Researcher: How can a small helical protein cover exposed leucine and aromatic side chains while also suiting the arginines and glutamate around them? That is the problem at this site on the HIRAN protein from Thioalkalivibrio.

The target is: MEHDMSPKHTPSQALRIPTLAGYARRPRNRSGANGTYLQRLPLAGFEHHDARRLWPYLRTGQALLLSREFSNPVDPRAVRITWLGEHLGYLPRADNLLASDLLDHGAEIIARIHDLRESEDPWERITLNVYLTRSGRSSIPSLILMPSDARHL

The starting 69-residue minibinder is: PPLPKMSKRHARIILEIYGDYLDEDADTEEDKAALAYIKEQIKAASGEDTENMSVSELRDAIERLIAAQ

The two are predicted to dock like this:
Amino acid sequence: MEHDMSPKHTPSQALRIPTLAGYARRPRNRSGANGTYLQRLPLAGFEHHDARRLWPYLRTGQALLLSREFSNPVDPRAVRITWLGEHLGYLPRADNLLASDLLDHGAEIIARIHDLRESEDPWERITLNVYLTRSGRSSIPSLILMPSDARHL
Amino acid sequence: PPLPKMSKRHARIILEIYGDYLDEDADTEEDKAALAYIKEQIKAASGEDTENMSVSELRDAIERLIAAQ
Repeated sequence: MEHDMSPKHTPSQALRIPTLAGYARRPRNRSGANGTYLQRLPLAGFEHHDARRLWPYLRTGQALLLSREFSNPVDPRAVRITWLGEHLGYLPRADNLLASDLLDHGAEIIARIHDLRESEDPWERITLNVYLTRSGRSSIPSLILMPSDARHL
Repeated sequence: PPLPKMSKRHARIILEIYGDYLDEDADTEEDKAALAYIKEQIKAASGEDTENMSVSELRDAIERLIAAQ
């Protein structure tokens, strides 16, 4: 399928970066939807990025941006976790297939810090929930080609 | 160690991500912590004392940082 895979529709950054408007309109209460729950995962790479330096500012409930790192030579499905532009770590390689696939197909997904824990094991320090906030065009069945989306043909 | 100085790109990301929230009181602990981080980043970048800045003053400080670079 070649249509809409053109450089202007899939520039190097367009499919990998969720809209910032989603962050700017974070829900303030539980009636504000987080989206559809997908997974609960630990943060990977705590000791290799900025989470320790930022630890005094981290709180449960904070929204985290998830973005694809297509250039990652170790994990072609790498998904970066950032907070306010700061790199905290990655989704675990063993469990990032769903998130990476959704991001690659234009879905918007977000994480929220579920639990924060002082621990000698860095894998126990940050646990997050991943939510789907907006389905991507290619991840929706044939309905992606409905008039509203398909009209761009 | 102290937080690194905020670049123009970083300041834009912060403004866009928290722009709507900078117009509201920070009621939750997670919002207060995010605000504290933003204040420290502005202070590190500009040297201004941000401890008692209002949300409006913080927004103006971020915009000044963007414009200065």

Modeller: Every structure and binding outcome here comes from computation, and none from measurement. The binder's first helix sets I17 and Y18 against target L84, and Y21 against target A24. Its second helix lays A33 and A36 on target Y57, while Y37 nestles among target L54, Y57, W83 and L84 and hydrogen-bonds to E86.

Researcher: What happens in the first step, with I13V, Y21W and E29Q?

Modeller: The variant is predicted to bind far more weakly. Binder Y21 hydrogen-bonds to the backbone of target R26, whereas I13 and E29 only graze the target. Tryptophan may fit that loop poorly, but no reliable pose emerges to check this.

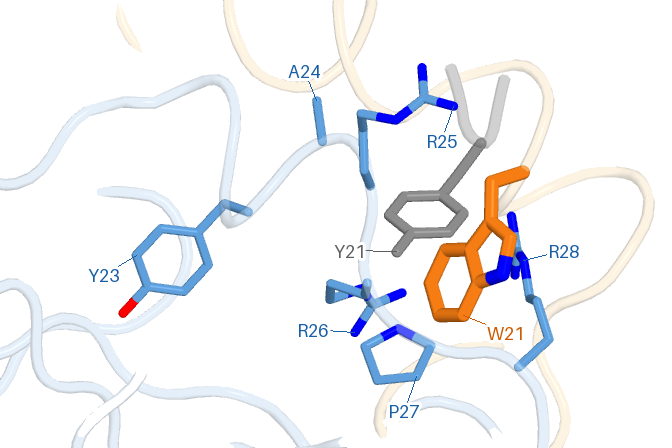
Y21W is overlaid on the earlier pose near target A24 and R26, with the old side chain gray, the new one orange and target residues blue. Only one of the repeated predictions is pictured each time, with dashes for its possible hydrogen bonds; the discussion ignores those that don't recur across predictions.

Researcher: And I14R, K43R and I66L?

Modeller: These are predicted to boost binding greatly, making this the current lead. In the first helix, I14 only brushes target L84, but R14 hydrogen-bonds to the backbone of target G85 and forms a salt bridge with E86. The pose shifts, and binder H10 loses its contacts. Arginine's reach and charge offer a plausible explanation, though R43 and L66, both off the interface, could contribute.

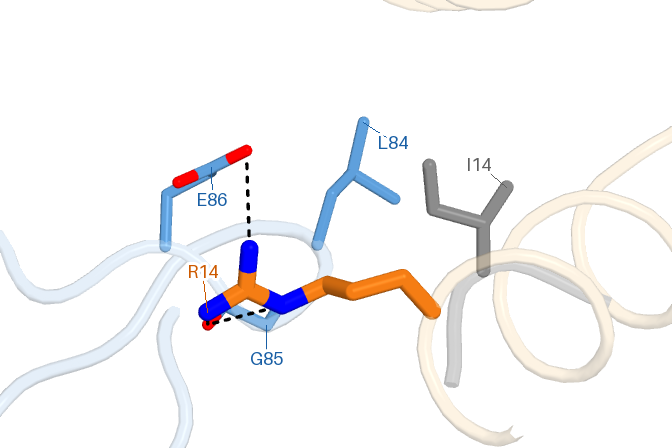
I14R is shown beside target L84, G85 and E86.

Researcher: Building on that, what about D31N and Y37T?

Modeller: They are expected to hurt badly, and the complex becomes uncertain. Binder D31 pairs with target R26, a salt bridge that neutral asparagine cannot make. Threonine is probably too short to replace Y37's ring against target L54, Y57 and W83.

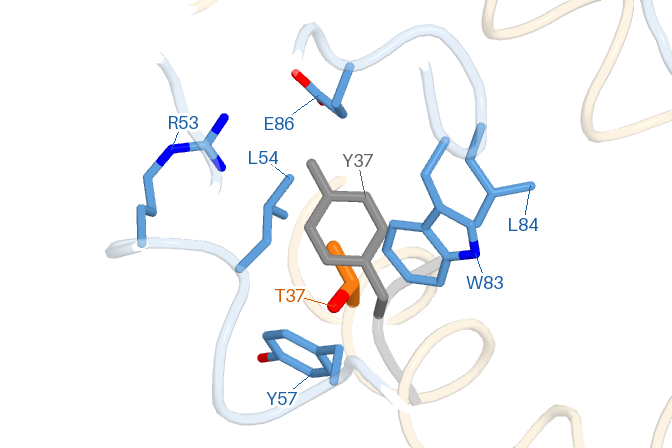
Y37T is overlaid on the earlier pose among target L54, Y57, W83 and E86.

Researcher: How does Y37N do, with R9V and D25Y?

Modeller: Predicted binding is much weaker, with no dependable pose. Binder R9 and D25 have no lasting contacts, so suspicion falls on position 37, where asparagine can hydrogen-bond but lacks tyrosine's broad packing surface.

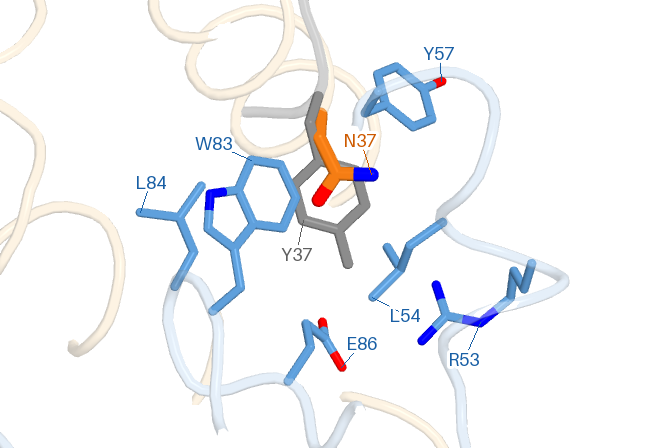
Y37N is overlaid on the earlier pose near target R53, Y57, W83 and E86.

Researcher: What do M6L, R9K and T28G do?

Modeller: Predicted binding is essentially unchanged, so the current lead stays. Binder loop positions 6 and 28 remain off the interface, and K9 just skims target I17. Elsewhere, binder E30 gains a backbone hydrogen bond to target Q62, while D23 loses a salt bridge to target R26.

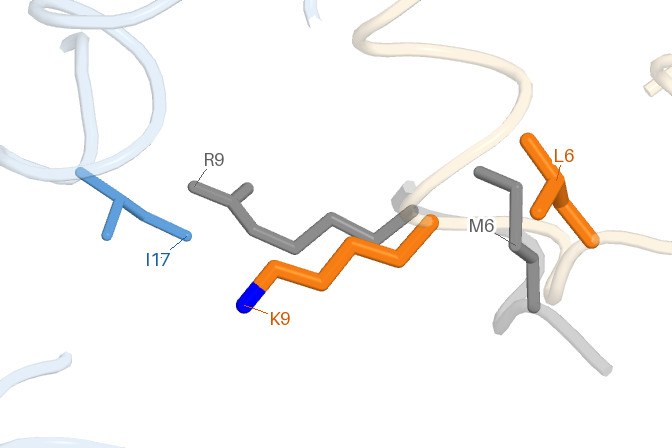
R9K and M6L are shown with target I17.

Researcher: And R14H with A33D?

Modeller: That pair is predicted to impair binding severely, leaving no trustworthy pose. Histidine is shorter than arginine and mostly neutral, so it probably gives up the salt bridge to target E86. Aspartate also brings charge and bulk to where binder A33 rests on target Y57 and R59.

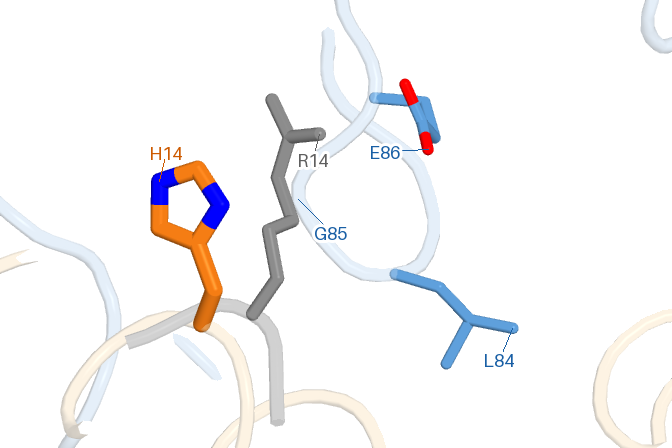
R14H is overlaid on the earlier pose beside target L84, G85 and E86.

Researcher: What about R9K with A11L?

Modeller: This design is predicted to bind more tightly and becomes the current lead. Neither first-helix position holds the target before or after, so direct contacts don't explain the gain. The pose shifts, adding the backbone hydrogen bond from binder E30 to target Q62 and dropping the Y21 and D23 contacts with target R26.

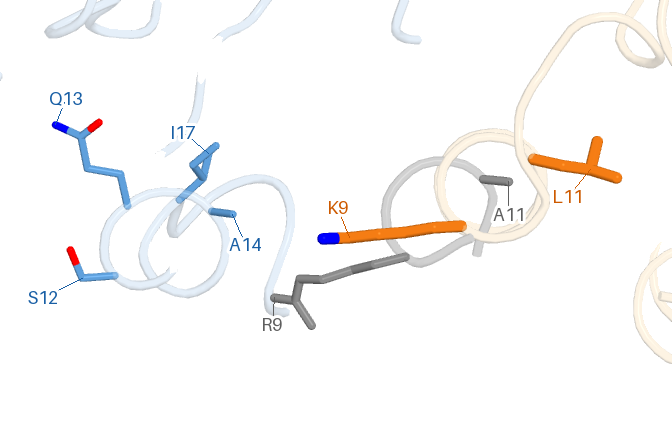
R9K and A11L are shown with target S12, Q13, A14 and I17.

Researcher: Then M6L and H10E?

Modeller: They are predicted to diminish binding sharply, and no clear pose remains. Neither binder residue steadily touches the target in the current lead, so the contacts offer no explanation.

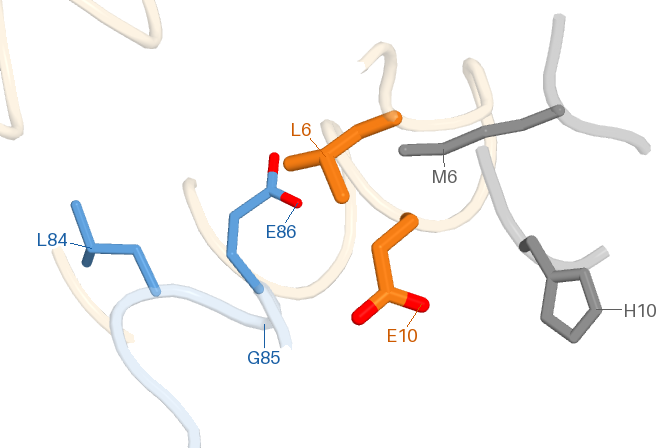
M6L and H10E are overlaid on the earlier pose with target L84, G85 and E86.

Researcher: How do R14N, E30N and A36S fare?

Modeller: Much weaker binding is predicted, without a settled pose. Asparagine at 14 lacks the charge to pair with target E86. In the second helix, E30 lies against target G61 and Q62 and A36 grazes Y57, so the damage could have several sources.

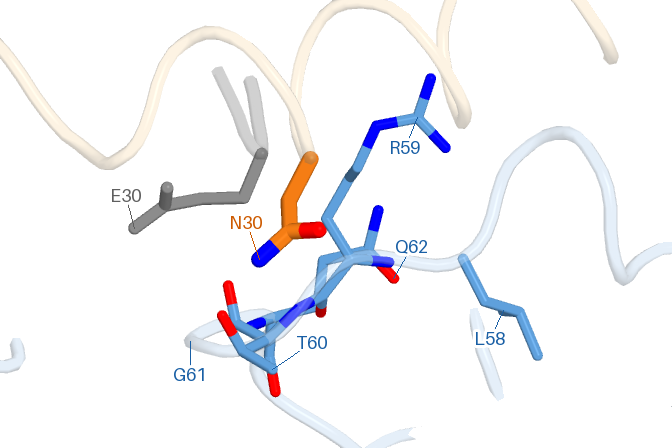
E30N is overlaid on the earlier pose near target R59, G61 and Q62.

Researcher: Suppose the step is R14T, Y37F and E40I?

Modeller: It is expected to hurt greatly, and the binder's placement becomes unreliable. Phenylalanine keeps Y37's ring but lacks the hydroxyl that bonds to target E86, while threonine removes R14's charge. Both links to E86 are presumably lost, so this doesn't show whether the ring alone suffices. Binder E40 only brushes target Y57.

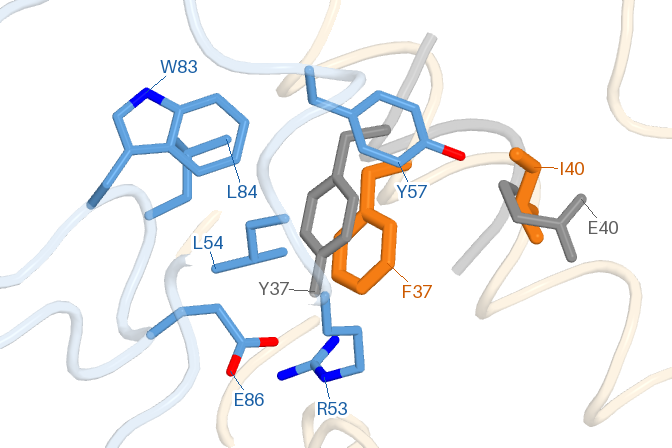
Y37F and E40I are overlaid on the earlier pose near target L54, Y57, W83 and E86.

Researcher: And E30K, A33R and I38V?

Modeller: These are predicted to impair binding heavily, with no convincing pose. Binder E30 and A33 face the target stretch from Y57 to Q62, where R59 may repel the new positive charges and a large side chain may not fit. Valine also trims I38, which leans on target L84.

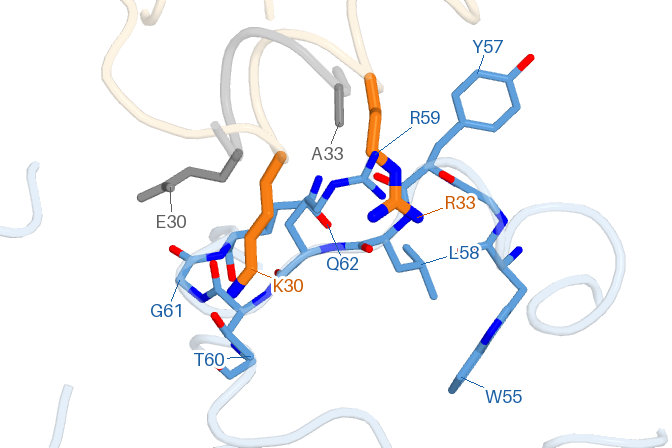
E30K and A33R are overlaid on the earlier pose near target Y57, R59 and Q62.

Researcher: What if M6L and H10E come with Q69L?

Modeller: Together they are predicted to improve binding, and all three enter the current lead. None makes a steady contact, but the pose shifts so that binder E24 pairs with target R26 and Y37 reaches target L84. Only the terminal Q69L separates this from the earlier M6L and H10E variant. Contacts at that position don't explain the reversal, so it deserves caution.

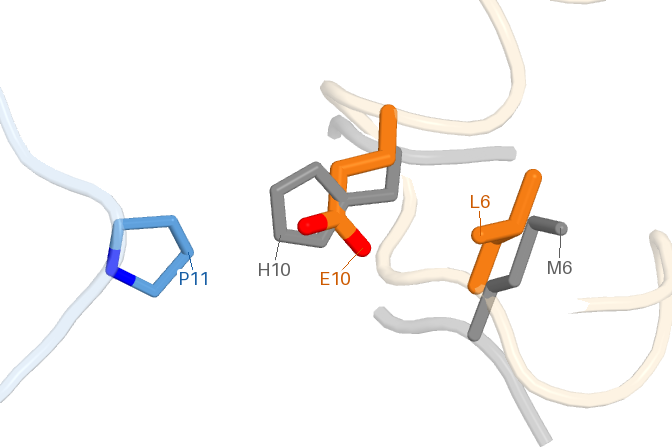
H10E and M6L are shown with target P11.

Researcher: What follows from R14L and A36N?

Modeller: The variant is predicted to bind far more weakly, and its pose is unresolved. Leucine cannot reproduce R14's polar bonds to target G85 and E86, and asparagine may crowd the spot where binder A36 meets target Y57.

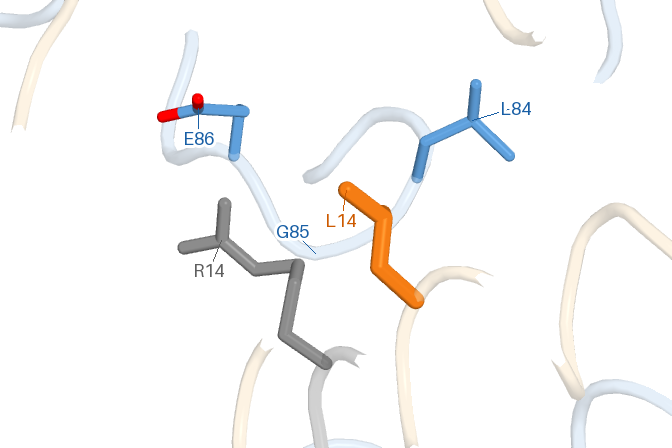
R14L is overlaid on the earlier pose beside target L84, G85 and E86.

Researcher: And R14E, E16D and A33G?

Modeller: They are predicted to diminish binding greatly, and the binder docks differently. E14 rests on target L84 instead of bonding to G85 and E86, perhaps because like charges repel. G33 leaves target Y57 and R59 and merely grazes T60 and G61. A new salt bridge from binder D16 to target R26 apparently cannot compensate.

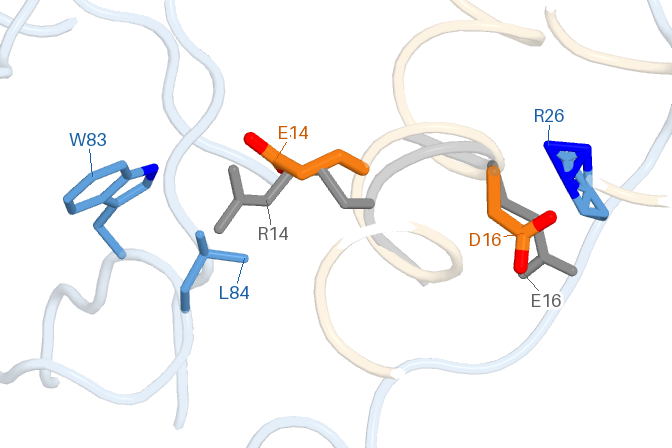
R14E and E16D are shown in the new pose with target R26, W83 and L84.

Researcher: How about P2I, E10K and A34T?

Modeller: This step is expected to hurt, so the current lead stands. Where A34 only brushes the target, T34 hydrogen-bonds to target Q62 and presses against W83 and L84. Binder positions 2 and 10 make little or no contact. The pose shifts, however, separating binder A36 from target Y57 and E24 from target R26, so a local gain may be costing contacts elsewhere.

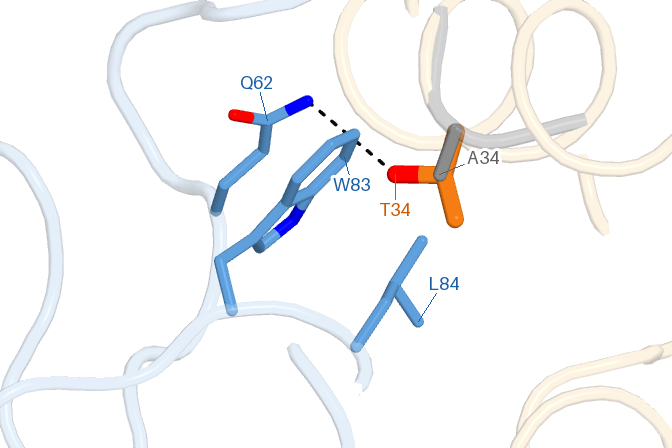
A34T is shown with target Q62, W83 and L84.

Researcher: What do P2W, R14S and Y21W give?

Modeller: Far weaker binding is predicted, in another pose. S14 lacks arginine's bonds to target G85 and E86, W21 moves from target R26 and L84 to P27 and Q62, and W2 finds no steady partner. Both variants carrying Y21W fare badly, though neither isolates that mutation.

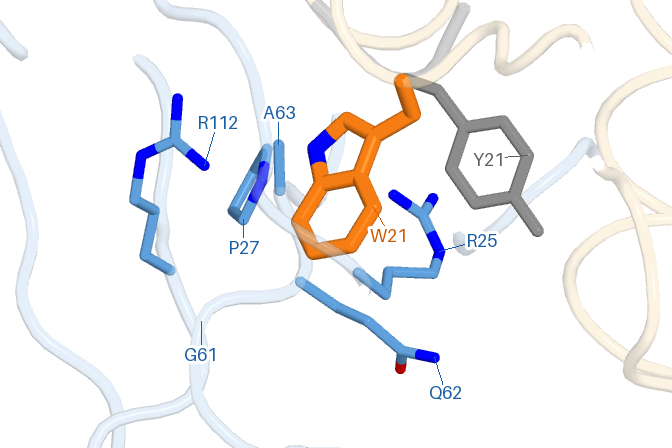
Y21W is shown in the new pose near target P27 and Q62.

Researcher: And E10M, D20S and Y37H?

Modeller: These mutations are predicted to impair binding severely. The binder relocates, with H37 against target L15, T19 and Y23, M10 on target L65 and S67, and S20 bonded backbone to backbone with target R28. The smaller, more polar histidine may be unable to hold tyrosine's place.

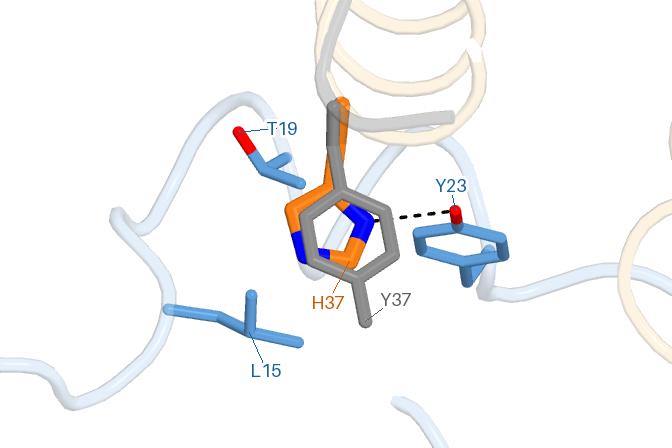
Y37H is shown in the new pose with target L15, T19 and Y23.

Researcher: What about G19N, A33P and A34V?

Modeller: Predicted binding stays about level, and the mutations are not kept. P33 preserves alanine's contacts with target Y57 and R59, V34 sits more fully on target L84, and N19 stays off the interface. Binder R14 loses its hydrogen bond to target G85 while D23 gains a salt bridge to target R25, so gains and losses may cancel.

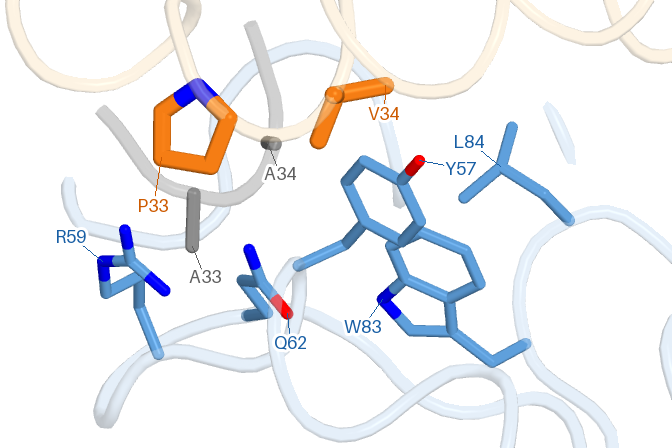
A33P and A34V are shown with target Y57, R59, W83 and L84.

Researcher: Which design comes out best?

Modeller: The one carrying M6L, R9K, H10E, A11L, I14R, K43R, I66L and Q69L. It is predicted to bind far more tightly than the start, with a confidently modelled interface.

Its sequence is: PPLPKLSKKELRIRLEIYGDYLDEDADTEEDKAALAYIKEQIRAASGEDTENMSVSELRDAIERLLAAL

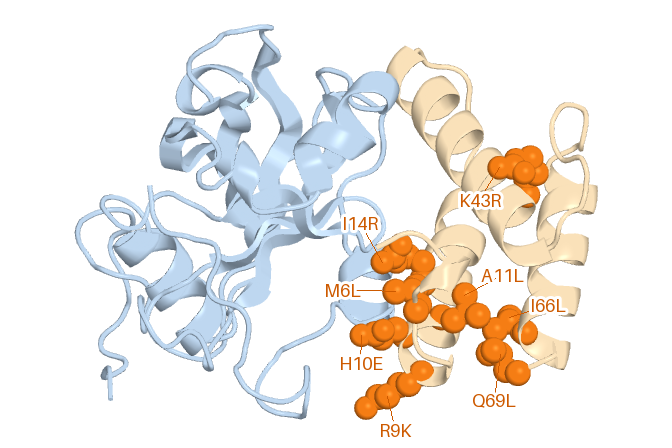
The final complex shows the target in pale blue and the binder in pale orange, with side chains that differ from the start as orange spheres.

Researcher: So what does this target want from a binder?

Modeller: The predictions favor arginine at binder position 14, reaching target G85 and E86, and tyrosine at 37, lying among target L54, Y57, W83 and L84 while hydrogen-bonding to E86. Every variant replacing either is predicted to bind far more weakly, although other mutations always come along.

Around these, they favor covering target L84 with hydrophobic or aromatic side chains, here binder I17, Y21 and I38. Compact, nonpolar residues at 33 and 36 appear to suit target Y57, with proline tolerated at 33. At the edges, binder E30 lies along target R59 and Q62 and E24 pairs with target R26, though individual salt bridges to R26 seem dispensable.

The predictions argue against charge at 33, positive residues facing target R59, and giving up the links to target E86. They also caution against judging by new contacts alone, since a binder can gain some while sliding off the patch that appears to hold it.